# A minibinder against N-acetylmuramic acid 6-phosphate etherase

The starting design is a 76-residue minibinder that sets two helices against an Actinomycetes N-acetylmuramic acid 6-phosphate etherase, possibly just one domain of it. All structures and binding outcomes here are predicted, not measured.

Target: MPIIYIDGPPGLSQSAKKELVQEVTRAADEAYHVPDVRIWLRETPAADYAQDGVLGAQVRPIATLEAPELSSIETKRRLVARIDAALTAAYDGHADTGSNMVFLNGYPLTQVGFAGRMQSDVPEMVELARQLAG

Starting binder: SPEESEETIFFALERAARLAENPGYYEAFKFMVRMAYERAGPRGRRRLRRLYEYVEEKRRRGEEIDADEALREALA

Backbone model:
Amino acid sequence: MPIIYIDGPPGLSQSAKKELVQEVTRAADEAYHVPDVRIWLRETPAADYAQDGVLGAQVRPIATLEAPELSSIETKRRLVARIDAALTAAYDGHADTGSNMVFLNGYPLTQVGFAGRMQSDVPEMVELARQLAG
Amino acid sequence: SPEESEETIFFALERAARLAENPGYYEAFKFMVRMAYERAGPRGRRRLRRLYEYVEEKRRRGEEIDADEALREALA
Repeated sequence: MPIIYIDGPPGLSQSAKKELVQEVTRAADEAYHVPDVRIWLRETPAADYAQDGVLGAQVRPIATLEAPELSSIETKRRLVARIDAALTAAYDGHADTGSNMVFLNGYPLTQVGFAGRMQSDVPEMVELARQLAG
Repeated sequence: SPEESEETIFFALERAARLAENPGYYEAFKFMVRMAYERAGPRGRRRLRRLYEYVEEKRRRGEEIDADEALREALA
């Protein structure tokens, strides 16, 4: 179940937000093959963004993925590149997209709960994670 | 509701159809169809059922699945 935080400036239209979340969802589908992709679009105005201790710098978008560990470096490369492209397309003219960052935070099933259940205790999830690892 | 809009139904069908192209992702395909079906309205459920049946028939015959064809059949 990929959880994705996207931090960027305000100002995207609703259609631009929709296209961004759909492209990021497609990238996650290609890499993880797991439904229940959740995306949080978080807006930070330039006045609340600091670069090297200086407030008011142009925002540099980031995407942070909390998802099961991917075993393939090639899959990770495609995922990073595809999310970077989605951020660039959406935030062109709104942010410094030449400096996008994408974090792949792989979690073991012993470190994630869903609906109050440790996911390592869910046989269906254990099997899906095994298929993902390859 | 947003889950029943034409755009929402199409996106769910597209996601599932792309998974179905790779036989190794069949369990993920079934899981995605189930998740979408539980949230969908009557129109979305009919189209998801059509997609599922199309994929099942292709697999039974040992035939390859093309996502664009599967999507067209589900939307037909």

The binder's helix 1 lies along the target helix bearing Lys18, Arg26 and Asp29. The following loop and helix 2 meet the target's His33 and Pro35 and reach its Glu124 and Leu128. All mutations are in the binder.

## Helix 1 and its neighbors

Trial 1 changes arginine 18 to phenylalanine and phenylalanine 31 to methionine. Arg18 has no steady contact, while Phe31 rests on the target's Pro35 and Leu128. The variant is predicted to bind better than the start and becomes the working design. Phe18 lies against the target's Asp29 and Glu30, and Met31 keeps Pro35. The ring may help by covering those side chains' carbon stems, but neither mutation is isolated.

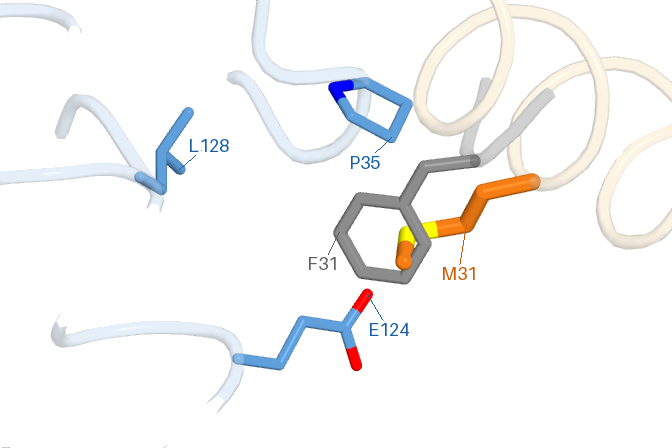
Phenylalanine 31 to methionine near the target's Pro35, Glu124 and Leu128, with the old side chain gray, the new one orange and target residues blue. In every panel, a dashed line is a polar contact in that particular model; only those that persist from model to model count as bonds in the text.

Trial 2 changes glutamate 7 to leucine and phenylalanine 18 to glutamine. Glu7 forms a salt bridge with the target's Lys18, and Phe18 covers its Asp29 and Glu30. This binder is predicted to badly underperform the working design. No reliable complex emerges, possibly because a charge pair and an aromatic contact go together.

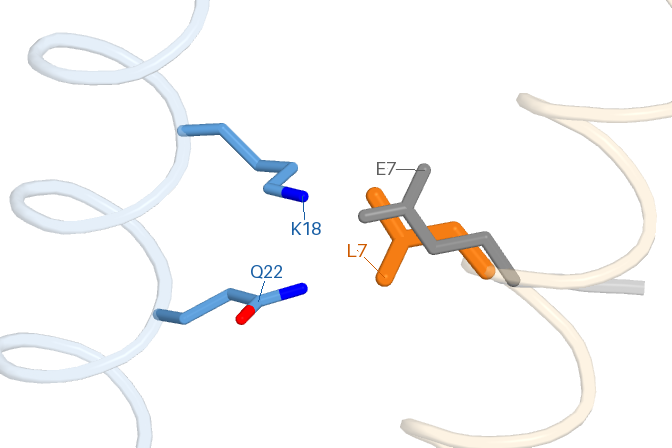
Glutamate 7 to leucine, overlaid on the earlier pose, near the target's Lys18 and Gln22.

Trial 3 changes phenylalanine 11 to tyrosine and leucine 19 to proline. Phe11 sits against the target's Gln22, Thr25 and Arg26, and Leu19 against its His33. We'd expect much weaker binding, and the binder's placement becomes uncertain. Proline probably disrupts helix 1, though tyrosine's hydroxyl could also fit poorly.

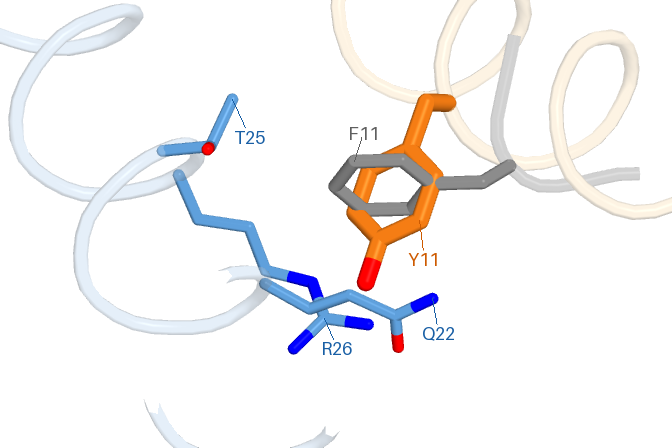
Phenylalanine 11 to tyrosine, overlaid on the earlier pose, near the target's Gln22, Thr25 and Arg26.

Trial 4 changes arginine 15 to glutamate and tyrosine 25 to tryptophan. Arg15 touches the target's Thr25, pairs with its Asp29 and hydrogen-bonds to its Pro35 backbone. Tyr25 leans on and hydrogen-bonds to the target's His33. The predicted result is a far looser binder with no dependable pose. Putting a negative charge beside Asp29 is the likelier culprit.

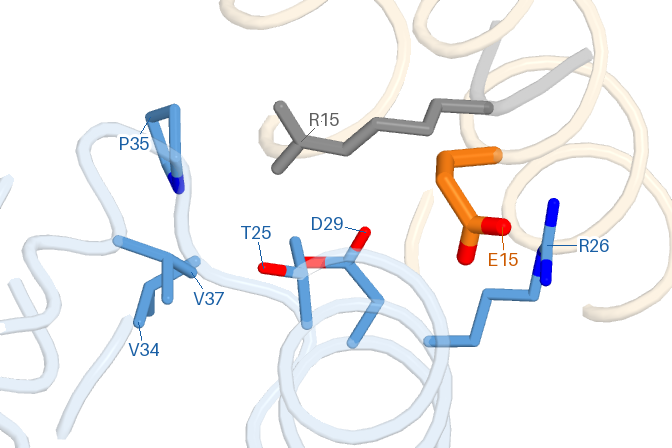
Arginine 15 to glutamate near the target's Thr25, Asp29 and Pro35.

Trial 5 changes phenylalanine 11 to asparagine and phenylalanine 18 back to arginine. These rings cover the target's Gln22, Thr25 and Arg26, and its Asp29 and Glu30, respectively. The variant is modelled as a much worse binder, without a settled position. The start docks with Arg18, which points toward small, polar Asn11 as a poor substitute for the ring.

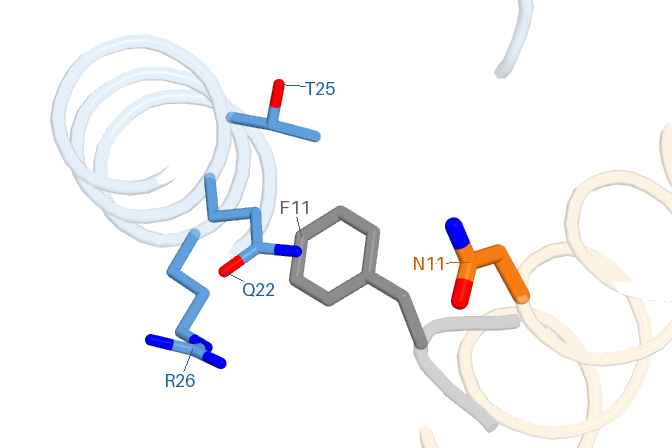
Phenylalanine 11 to asparagine near the target's Gln22, Thr25 and Arg26.

## Around the target's His33 and Pro35

Trial 6 changes tyrosine 25 to tryptophan and methionine 35 to phenylalanine. Tyr25 engages the target's His33, and Met35 its Pro35. This binder is predicted to outbind the working design, and both mutations stay. Trp25 preserves the contact and hydrogen bond with His33, while Phe35 spans the target's Pro35 and Asp36. Either ring could help by burying more surface. Tolerance of Trp25 here also casts more suspicion on Glu15 in trial 4.

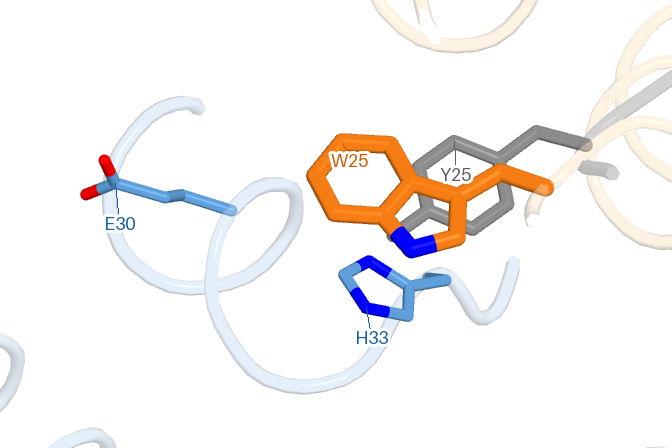
Tyrosine 25 to tryptophan near the target's Glu30 and His33.

Trial 7 changes alanine 28 to glycine, removing a methyl group that touches the target's His33. We'd expect stronger binding, so Gly28 is carried forward. It only grazes His33, but the binder's Arg15 and Leu19 now press against the target's Asp29, and its Arg34 pairs with the target's Glu124. Glycine usually costs helix stability, but here the freed space may let the surfaces settle closer.

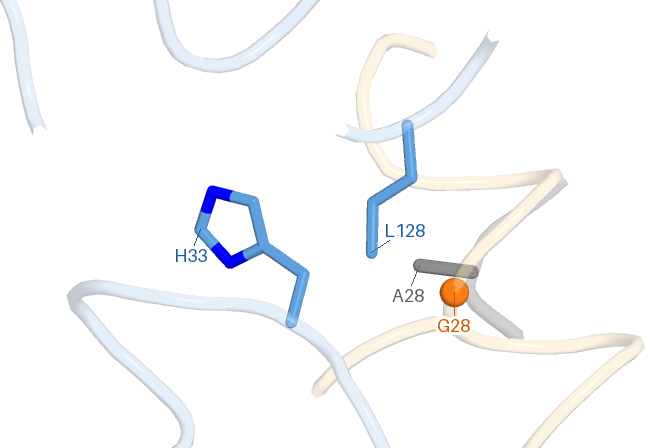
Alanine 28 to glycine near the target's His33 and Leu128.

Trial 8 changes phenylalanine 18 to leucine and glycine 28 to histidine. Phe18 covers the target's Asp29 and Glu30, and Gly28 skims its His33. Binding is likely far looser in the model, which finds no trustworthy arrangement. Histidine may crowd a spot where even alanine seems too large, though losing the ring could contribute.

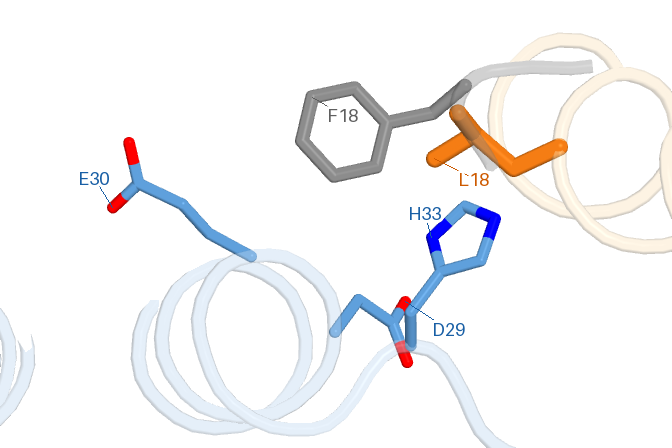
Phenylalanine 18 to leucine near the target's Asp29, Glu30 and His33.

## An outlying loop and helix 2

Trial 9 changes isoleucine 65 to valine, at a loop position with no steady target contact. The variant is predicted to bind about as well as the working design and is not adopted. Val65 makes no lasting contact either, so the missing carbon probably matters little.

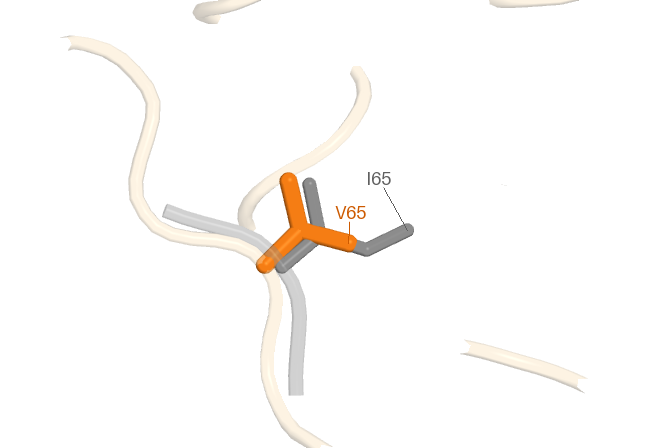
Isoleucine 65 to valine, with no target residue close enough to draw.

Trial 10 changes glutamate 27 to leucine. Glu27 just brushes the target's Gln131. The resulting binder is computed to outbind the working design and replaces it. Leu27 nestles against the target's Glu124, Glu127 and Leu128, although the binder's Leu19 loses the target's Asp29. The likely benefit is removing a negative charge near two glutamates while giving Leu128 a hydrophobic partner.

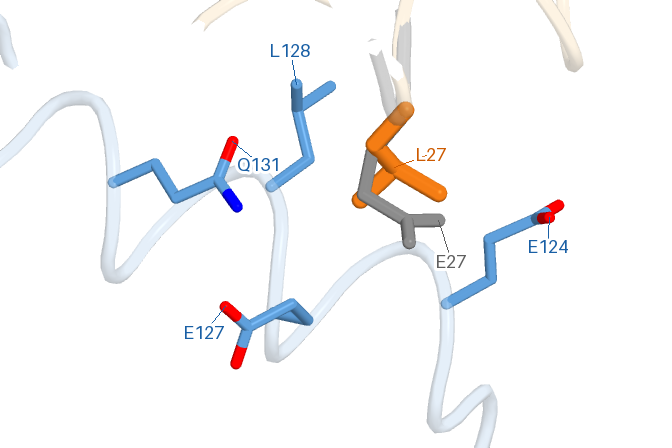
Glutamate 27 to leucine near the target's Glu124, Glu127, Leu128 and Gln131.

## Across the binding face

Trial 11 changes glutamate 14 to tyrosine and phenylalanine 18 to isoleucine. Glu14 forms a salt bridge with the target's Arg26, and Phe18 covers its Asp29 and Glu30. We'd expect weaker binding than the working design's. Tyr14 lies against Arg26 without the charge pairing, Ile18 has no steady contact, and the binder's Phe11 loses Arg26. Either substitution could be loosening helix 1's hold.

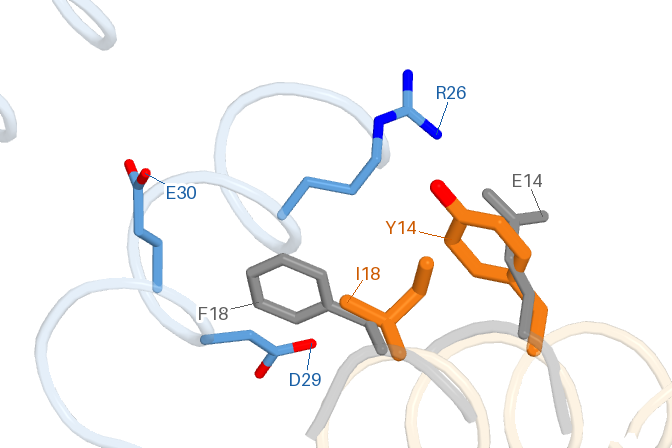
Glutamate 14 to tyrosine and phenylalanine 18 to isoleucine near the target's Arg26, Asp29 and Glu30.

Trial 12 changes tryptophan 25 to glutamine and glycine 28 to threonine. Both sit by the target's His33, which Trp25 covers and hydrogen-bonds. The prediction is much looser binding, with no clear docking position. Glutamine lacks the broad ring, and branched threonine may again overfill position 28, so the cause remains ambiguous.

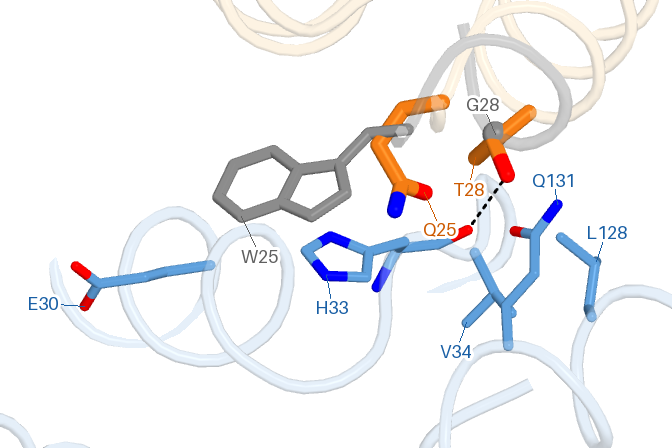
Tryptophan 25 to glutamine and glycine 28 to threonine near the target's Glu30, His33 and Leu128.

Trial 13 changes phenylalanine 11 to proline, removing the ring against the target's Gln22, Thr25 and Arg26. The variant is modelled as a far worse binder. Pro11 makes no steady contact, and the binder's Glu7 loses its salt bridge to the target's Lys18. Proline probably both vacates the patch and distorts the helix.

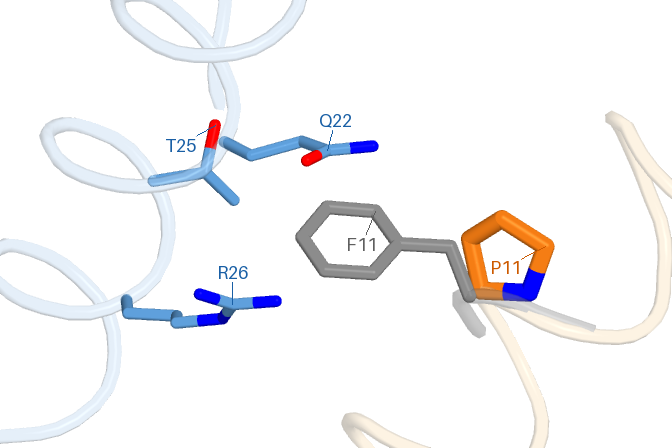
Phenylalanine 11 to proline near the target's Gln22, Thr25 and Arg26.

Trial 14 changes leucine 27 to tyrosine and methionine 31 to histidine. Leu27 touches the target's Glu124, Glu127 and Leu128, and Met31 by now reaches its Pro35, Glu124 and Leu128. This binder is predicted to fall far short of the working design and has no reliable pose. Rigid, partly polar rings may fit poorly around Leu128.

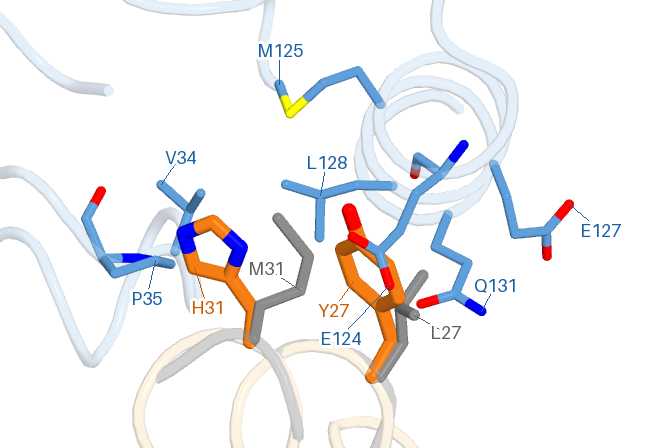
Leucine 27 to tyrosine and methionine 31 to histidine, overlaid on the earlier pose, near the target's Pro35, Glu124, Glu127 and Leu128.

Trial 15 changes only methionine 31 to tyrosine, between the target's Pro35, Glu124 and Leu128. We'd expect much weaker binding, and the complex is left uncertain. The start accommodates phenylalanine here, so the trouble may be the hydroxyl, or a fit that has since become too snug for a ring.

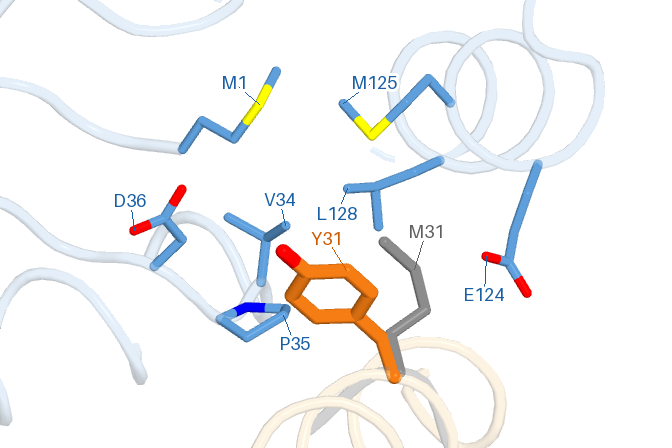
Methionine 31 to tyrosine, overlaid on the earlier pose, near the target's Pro35, Glu124 and Leu128.

Trial 16 changes arginine 15 to methionine. Arg15 lies along the target's Thr25 and Asp29, forming a salt bridge with the latter. Predicted binding is far looser. Met15 touches the target's Arg26 and Asp29 but cannot pair charges, and the binder's Phe18 loses Asp29. Together with trial 4, this suggests that the positive charge matters and a long side chain alone won't do.

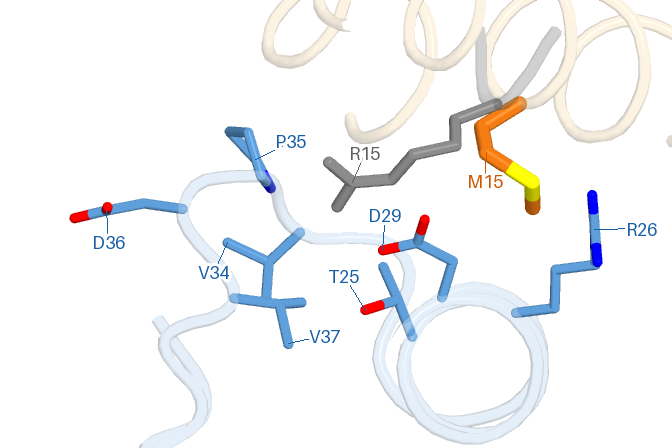
Arginine 15 to methionine near the target's Thr25, Arg26 and Asp29.

Trial 17 changes glutamate 14 to methionine and arginine 34 to methionine. The old residues form salt bridges with the target's Arg26 and Glu124, respectively. The variant is predicted to be a worse binder. Neither methionine holds a contact, and the binder's Leu27 loses Glu124. At least one of those bridges probably helps.

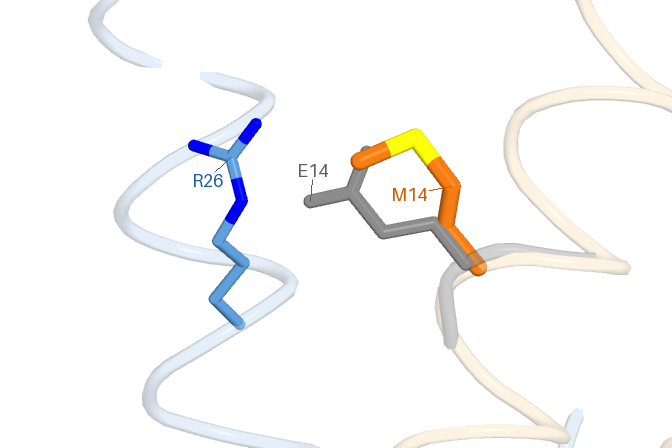
Glutamate 14 to methionine near the target's Arg26.

## The whole interface

The best design is the one from trial 10, carrying Phe18, Trp25, Leu27, Gly28, Met31 and Phe35. It is predicted to bind far better than the start, with a confidently modelled interface.

Final binder: SPEESEETIFFALERAAFLAENPGWYLGFKMMVRFAYERAGPRGRRRLRRLYEYVEEKRRRGEEIDADEALREALA

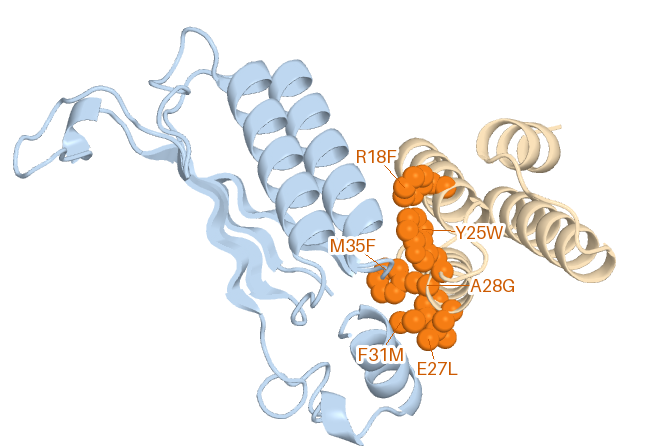
The final complex, with the target pale blue, the binder pale orange and side chains that differ from the start as orange spheres.

Along helix 1, the predictions favor aromatic cover beside matched charges. The binder's Phe11 and Phe18 lie across the target's helix, while its Glu7, Glu14 and Arg15 pair with the target's Lys18, Arg26 and Asp29. The evidence is firmest for Arg15 and Phe11, each changed on its own.

Around the target's His33, they favor the binder's Leu19, an aromatic hydrogen-bond donor at 25 and glycine at 28. Further along, the binder's hydrophobic Leu27, Met31, Met32 and Phe35 cover the target's Pro35 and Leu128 region, with its Arg34 paired to the target's Glu124.

The predictions argue against proline in helix 1, losing the positive charge at 15, glutamate at 27 and tyrosine at 31. Bulk at 28 and replacing the ring at 18 also look unfavorable, though those hints come mostly from paired mutations.